# Mutational analysis of a minibinder against a DUF3551 domain-containing protein

The target was a DUF3551 domain-containing protein from Hyphomonadaceae.

Target sequence: MCNHIDLPANAFLTSSSYGPGWDCERGFYQTEASCETVILPANAHLNYSGDGWDCNRPYKQVGEACRMP

Starting minibinder: NNSPASRADLRELRSVAKKIAKVARKLAEGPSDKLKAEARALIATARPIADRIGNPEVLSFVTDLEEADPSSGEFLNIAYNFHFLIKKLLAQ

Backbone model:
């Protein structure tokens, strides 16, 4: 039996036997079997992990936006 | 170069890249000559490891880190992307 890895768009193959055999590229987050684009609001940047965003200083998160406090 | 020696160097570089990203995050909170010096020392540590690995993309990131102002948002983005690249290379 062959392990067939269907690589979604915006993903890269991994050699780990744990998980689906792929991870999303930076700037995308995993949903089910796909990599979805992180949508950055104004005054934000990709977070450390690359699967979300953080507000640029001194803006603070209010809902899905970055606003001056 | 995917040799076992190259992967050992990648693991070493991952540790340094993580430290650079942490310093970059702290510098984004406010200027600090001490943290700038720490960032420069970490980048200097990364350079010979990157040279041994010889991967052009890795080398390009080290150059970008050397040239950017450590207090800038540009540096923060470069540092985060650099760490991600090394993790990606190790995951493959």
């Amino acid at each position: 039996m062959c392990n067939h890895i269907d690589l979604p768009a915006n993903a890269f193959l991994t050699s780990s036997s744990y998980g689906p055999g792929w991870d999303c590229e930076r700037g995308f987050y995993q949903t089910e079997a796909s990599c979805e684009t992180v949508i950055l609001p104004a005054n934000a940047h990709l977070n450390y992990s690359g699967d979300g965003w953080d507000c640029n200083r001194p803006y603070k998160q209010v809902g899905e936006a970055c606003r001056m406090p | 170069n995917n040799s076992p020696a190259s992967r050992a160097d990648l693991r070493e570089l991952r540790s340094v890249a993580k430290k650079i990203a942490k310093v970059a995050r702290k510098l984004a909170e406010g200027p600090s000559d001490k943290l700038k010096a720490e960032a420069r020392a970490l980048i200097a540590t990364a350079r010979p490891i990157a040279d041994r690995i010889g991967n052009p993309e890795v080398l390009s990131f080290v150059t970008d880190l050397e040239e950017a102002d450590p207090s800038s948002g540009e540096f923060l983005n470069i540092a985060y992307n650099f760490h991600f690249l090394i993790k990606k290379l190790l995951a493959q």

All structures and binding effects described here were computed rather than measured.

## 1. A21V and K88Q

The A21V/K88Q variant's predicted affinity sank far below that of its parent, the starting design. Binder A21, on helix 1, had packed against target Y48, while K88, on helix 4, had lain against target F12 and formed a salt bridge with E25. Valine adds bulk and glutamine removes the charge, so either could have been responsible. No reliable binding mode was found.

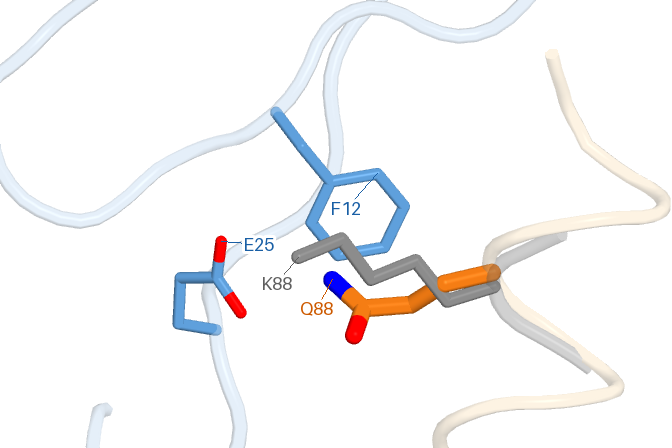
K88Q overlaid on the parent's pose near target F12 and E25, with the old side chain in gray, the new one in orange and target residues in blue. The close-ups each come from a single predicted structure, whose polar contacts are dashed; the text goes by what most predictions agree on, which may be fewer bonds.

## 2. A28L and L76Y

A28L with L76Y was flagged for a possible large loss of affinity. Binder A28, on helix 1, had only grazed target R57, whereas L76, on helix 4, had packed against target H45. Both replacements were larger and may have crowded the interface, but the complex was too uncertain to show this.

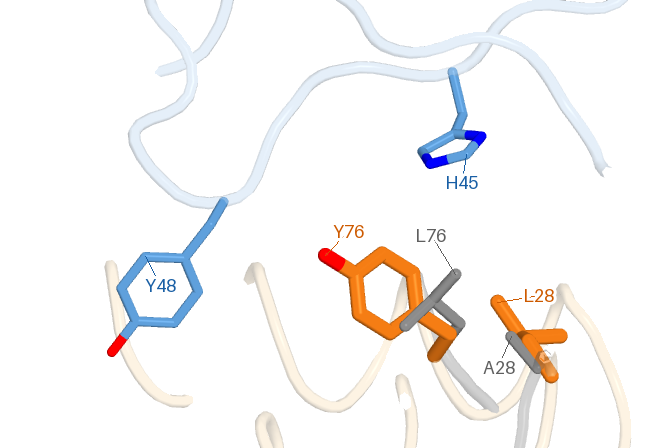
L76Y and A28L overlaid on the parent's pose, with target H45 and Y48.

## 3. L76M and K88D

When L76M and K88D were introduced into the parent, predicted binding was greatly weakened, and no dependable pose remained. Methionine is a fairly conservative substitute for the leucine against target H45. Aspartate, however, put a negative charge where lysine had paired with target E25, making it the likelier, though unconfirmed, cause.

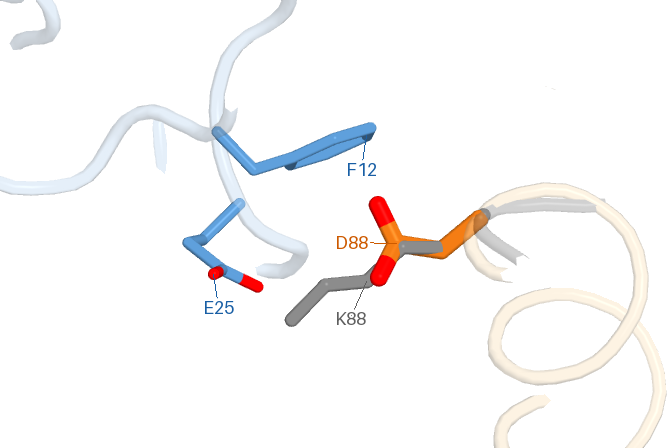
K88D overlaid on the parent's pose, with target F12 and E25.

## 4. N77R

The N77R variant's modelled affinity fell far beneath the parent's. Binder N77, on helix 4, had made only marginal contact with target H45. With the longer, positively charged arginine, this design could not be docked convincingly, a result that so light a contact did not explain.

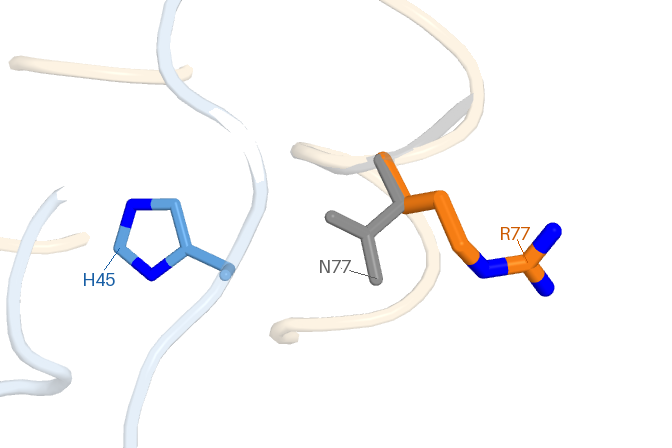
N77R overlaid on the parent's pose, with target H45.

## 5. Y80M

The prediction for Y80M signalled a large loss of affinity. Binder Y80, on helix 4, had rested against the target loop residues N47 and Y48. The methionine variant had no well-defined pose, suggesting that a flexible hydrophobic chain could not replace the flat aromatic ring.

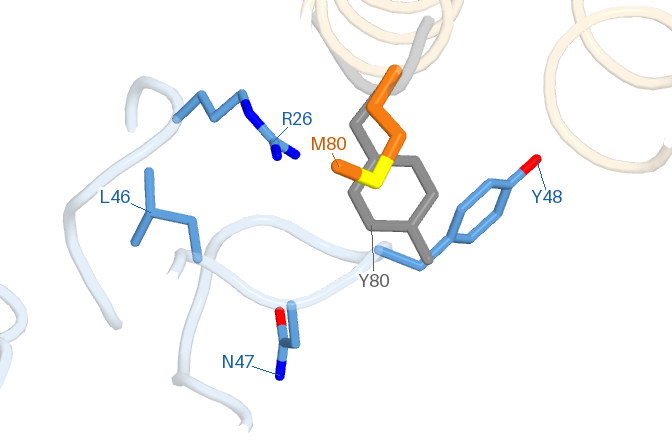
Y80M with target R26, L46, N47 and Y48.

## 6. L76E and K88E

Introducing L76E and K88E sharply weakened computed binding and left the binder's placement uncertain. One glutamate replaced the hydrophobic contact with target H45, and the other reversed the charge facing target E25. Lost packing and charge repulsion were both plausible causes and could not be separated.

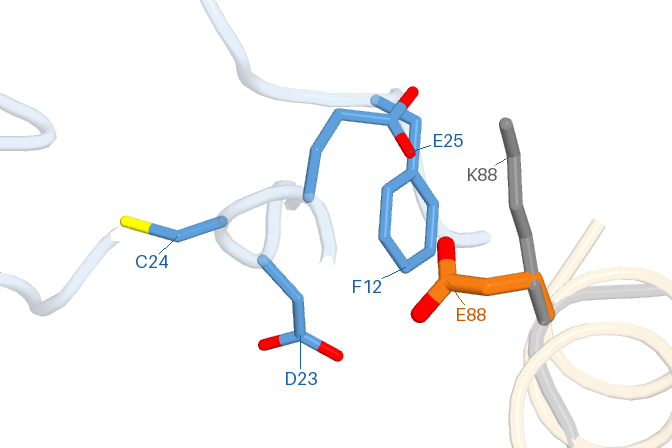
K88E overlaid on the parent's pose, with target F12, D23, C24 and E25.

## 7. K88L

The K88L variant's affinity was predicted to lie far below the parent's, with no credible pose. Lysine had served a dual role, packing against target F12 and pairing its amino group with E25. Leucine offers only a hydrophobic surface, so this single mutation suggested that the charge or reach of lysine was needed.

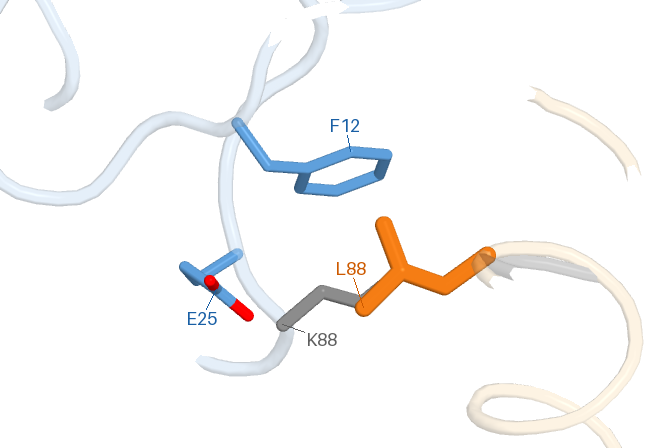
K88L overlaid on the parent's pose, with target F12 and E25.

## 8. Y80F

Y80F was marked as probably neutral for affinity. Phenylalanine packed against target N47 and Y48 just as tyrosine had. Taken with Y80M, this implied that the ring mattered and the hydroxyl was dispensable. With no gain predicted, the starting design remained the parent.

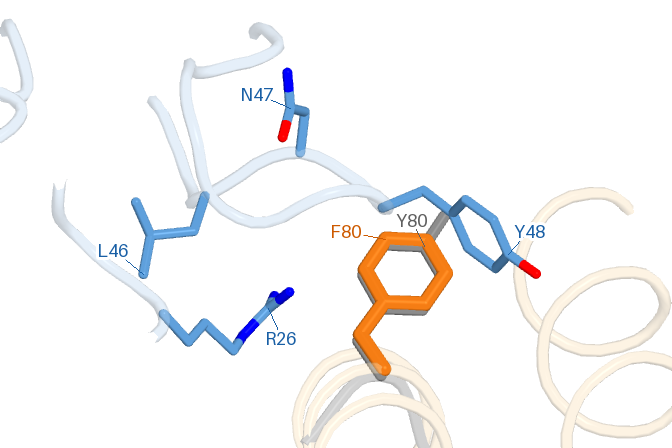
Y80F with target R26, L46, N47 and Y48.

## 9. R25Q

When R25Q was introduced, predicted binding improved. Binder R25, on helix 1, had made no persistent contact, whereas glutamine brushed target Y48, and binder Y80 gained packing against target R26. Removing a positive charge may have eased the approach to a site containing target R26 and R57. This variant became the parent.

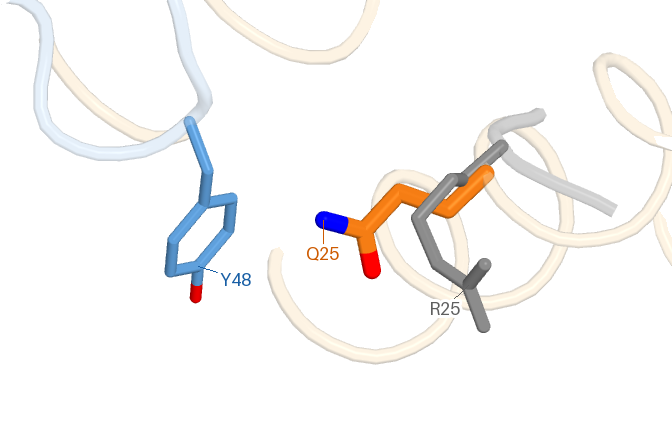
R25Q with target Y48.

## 10. A91W

The A91W variant's computed affinity dropped far below that of the new parent. Binder A91, at the end of helix 4, had packed against target T14 and hydrogen-bonded through its backbone to S15. Tryptophan was presumably too large for such a close approach, and no trustworthy complex emerged.

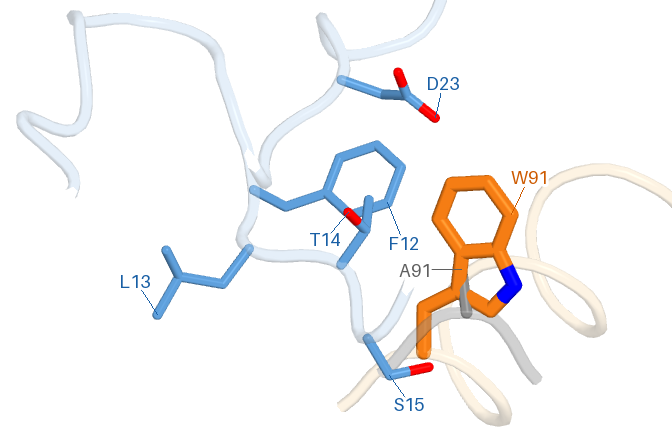
A91W with target F12, L13, T14, S15 and D23.

## 11. N77S

N77S raised a flag for a possible large drop in affinity. The shorter serine lost the faint contact that asparagine had made with target H45 and formed no other lasting one. Reaching H45 may therefore have been useful, although the contact change seemed too small to explain the result.

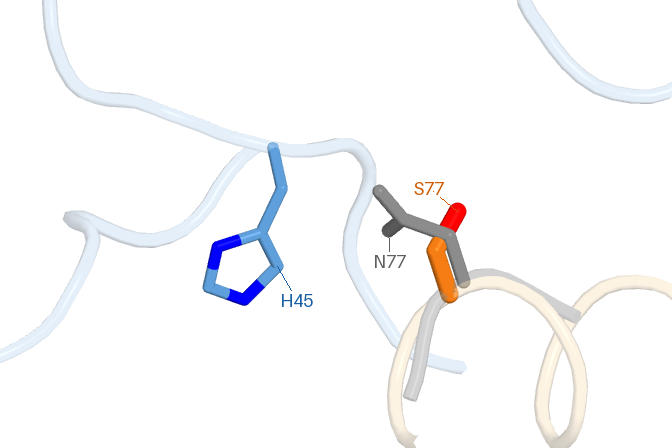
N77S with target H45.

## 12. Y80D

With Y80D in the parent, modelled binding was much weaker and the pose was unresolved. Tyrosine had by then been packing against target R26, N47 and Y48. Aspartate might in principle pair with R26, but it offers little packing surface, and the outcome again pointed to a need for the ring.

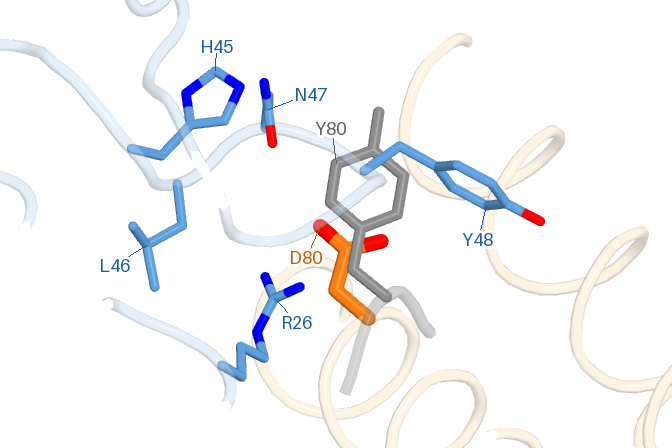
Y80D with target R26, H45, L46, N47 and Y48.

## 13. Q25Y and A28Q

The Q25Y/A28Q variant's predicted affinity fell below the parent's. Binder A28 had a backbone hydrogen bond to target R57 in this parent, and glutamine preserved it. Tyrosine at binder position 25 lost the light contact with target Y48, and the packing of binder Y80 against target R26 also disappeared. The contact changes seen with R25Q were thus undone, although neither mutation could be blamed individually.

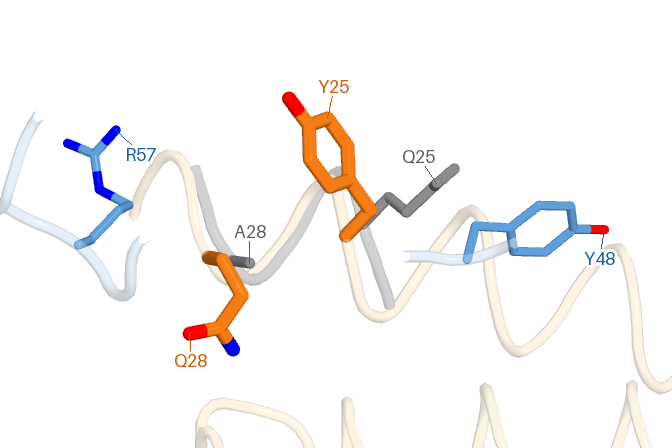
A28Q and Q25Y with target Y48 and R57.

## 14. Y80W and K88R

For Y80W with K88R, the calculation warned of a large affinity loss and gave no reliable pose. Tryptophan kept an aromatic ring for target R26, N47 and Y48, and arginine kept a positive charge for target E25. Both are bulkier than the residues they replaced, so at least one site may have been sensitive to shape as well as chemistry.

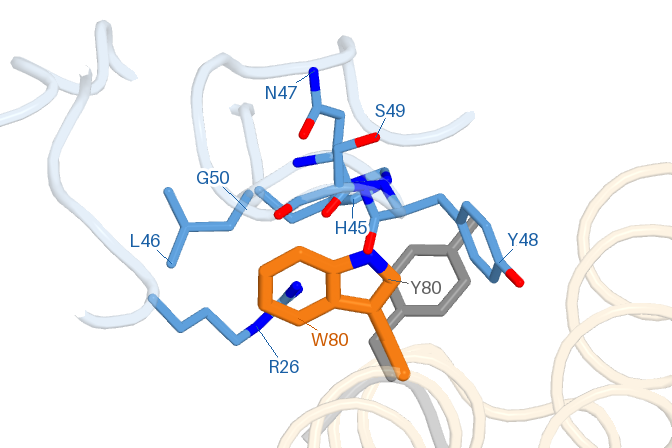
Y80W overlaid on the parent's pose, with target R26 and residues H45 to G50.

## 15. A28D

When A28D was introduced into the parent, binding was predicted to strengthen. Aspartate retained the backbone hydrogen bond to target R57 and added no salt bridge, so the contacts did not explain the gain. Longer-range attraction to that arginine was one possibility. A28D was carried forward alongside R25Q.

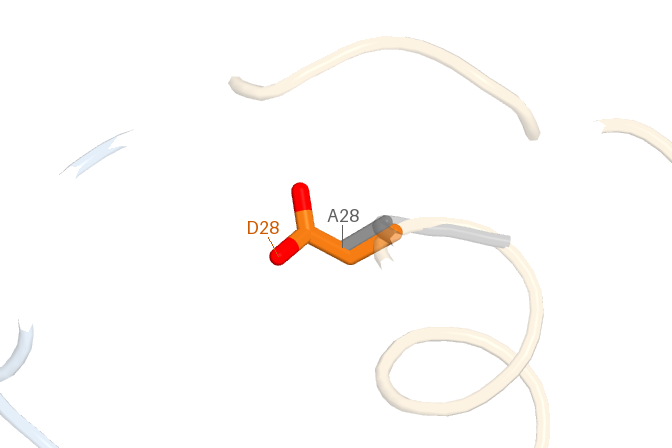
A28D, with no target residue close enough to be drawn.

## 16. F61L and N77R

The F61L/N77R variant's predicted affinity rose above the parent's, and both mutations were kept. Binder position 61, on helix 3, made no sustained target contact with either side chain. R77 packed against target H45, which asparagine had only skimmed. Yet N77R alone had fared very poorly in the starting design. Its effect may have depended on F61L, R25Q or A28D, and the gain could not be assigned to arginine alone.

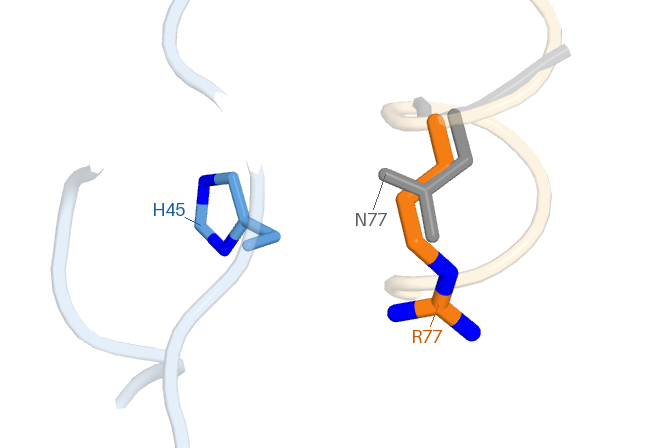
N77R with target H45.

## 17. F84Y

F84Y was flagged for a possible loss of affinity. Binder F84, on helix 4, had packed against target F12, E25 and R26. Tyrosine kept the E25 and R26 packing and hydrogen-bonded to the backbone of target C24 and R26, but lost F12. The added polar bonding apparently did not compensate for the aromatic contact, and the parent was retained.

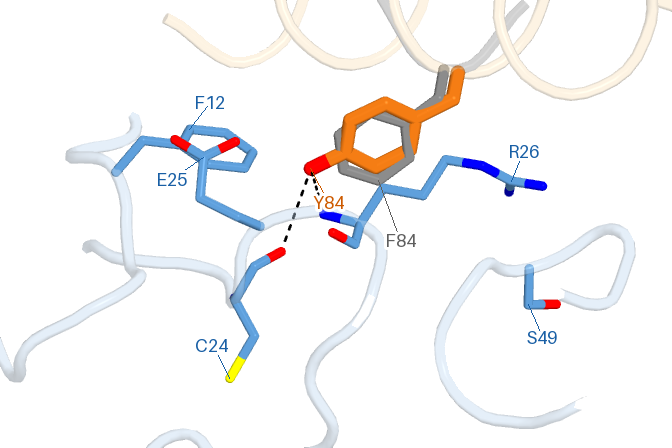
F84Y with target F12, C24, E25, R26 and S49.

## The final design

The best design was variant 16, carrying R25Q, A28D, F61L and N77R. Its predicted binding was far better than that of the starting design, and its interface was modelled with confidence.

Final sequence: NNSPASRADLRELRSVAKKIAKVAQKLDEGPSDKLKAEARALIATARPIADRIGNPEVLSLVTDLEEADPSSGEFLRIAYNFHFLIKKLLAQ

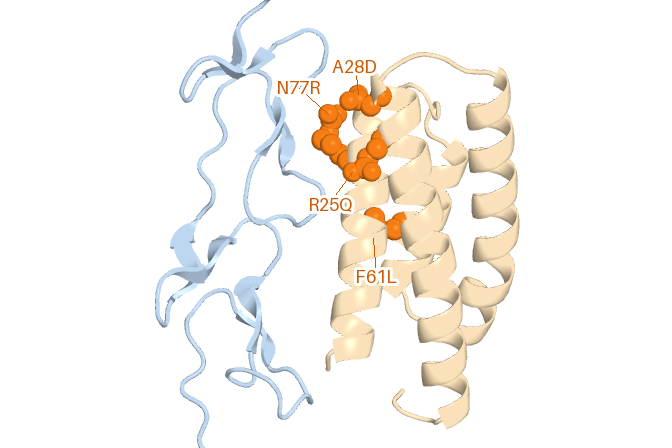
The whole final complex, with the target in pale blue, the binder in pale orange and side chains that differ from the start as orange spheres.

## What the predictions favored

Binder helix 4 carried most of the interface. The predictions favored tyrosine or phenylalanine at position 80, against target N47 and Y48, and phenylalanine at 84, against target F12, E25 and R26. They favored lysine at 88, spanning target F12 and E25, and a small residue at 91, beside target T14 and S15. Binder L76 and R77 packed against target H45, although L76 was never varied alone and arginine helped or was tolerated only alongside other mutations. Binder N81 and H83, which hydrogen-bonded to target R26 and Y48 respectively, were not varied.

On helix 1, the predictions preferred glutamine to arginine at position 25 and aspartate to alanine at 28, near target R57, while A21 stayed against target Y48. The changes to avoid were loss of the ring at 80, a hydroxyl at 84, serine at 77, a large side chain at 91 and replacement of K88, which accompanied a large predicted loss of binding whenever it was tried.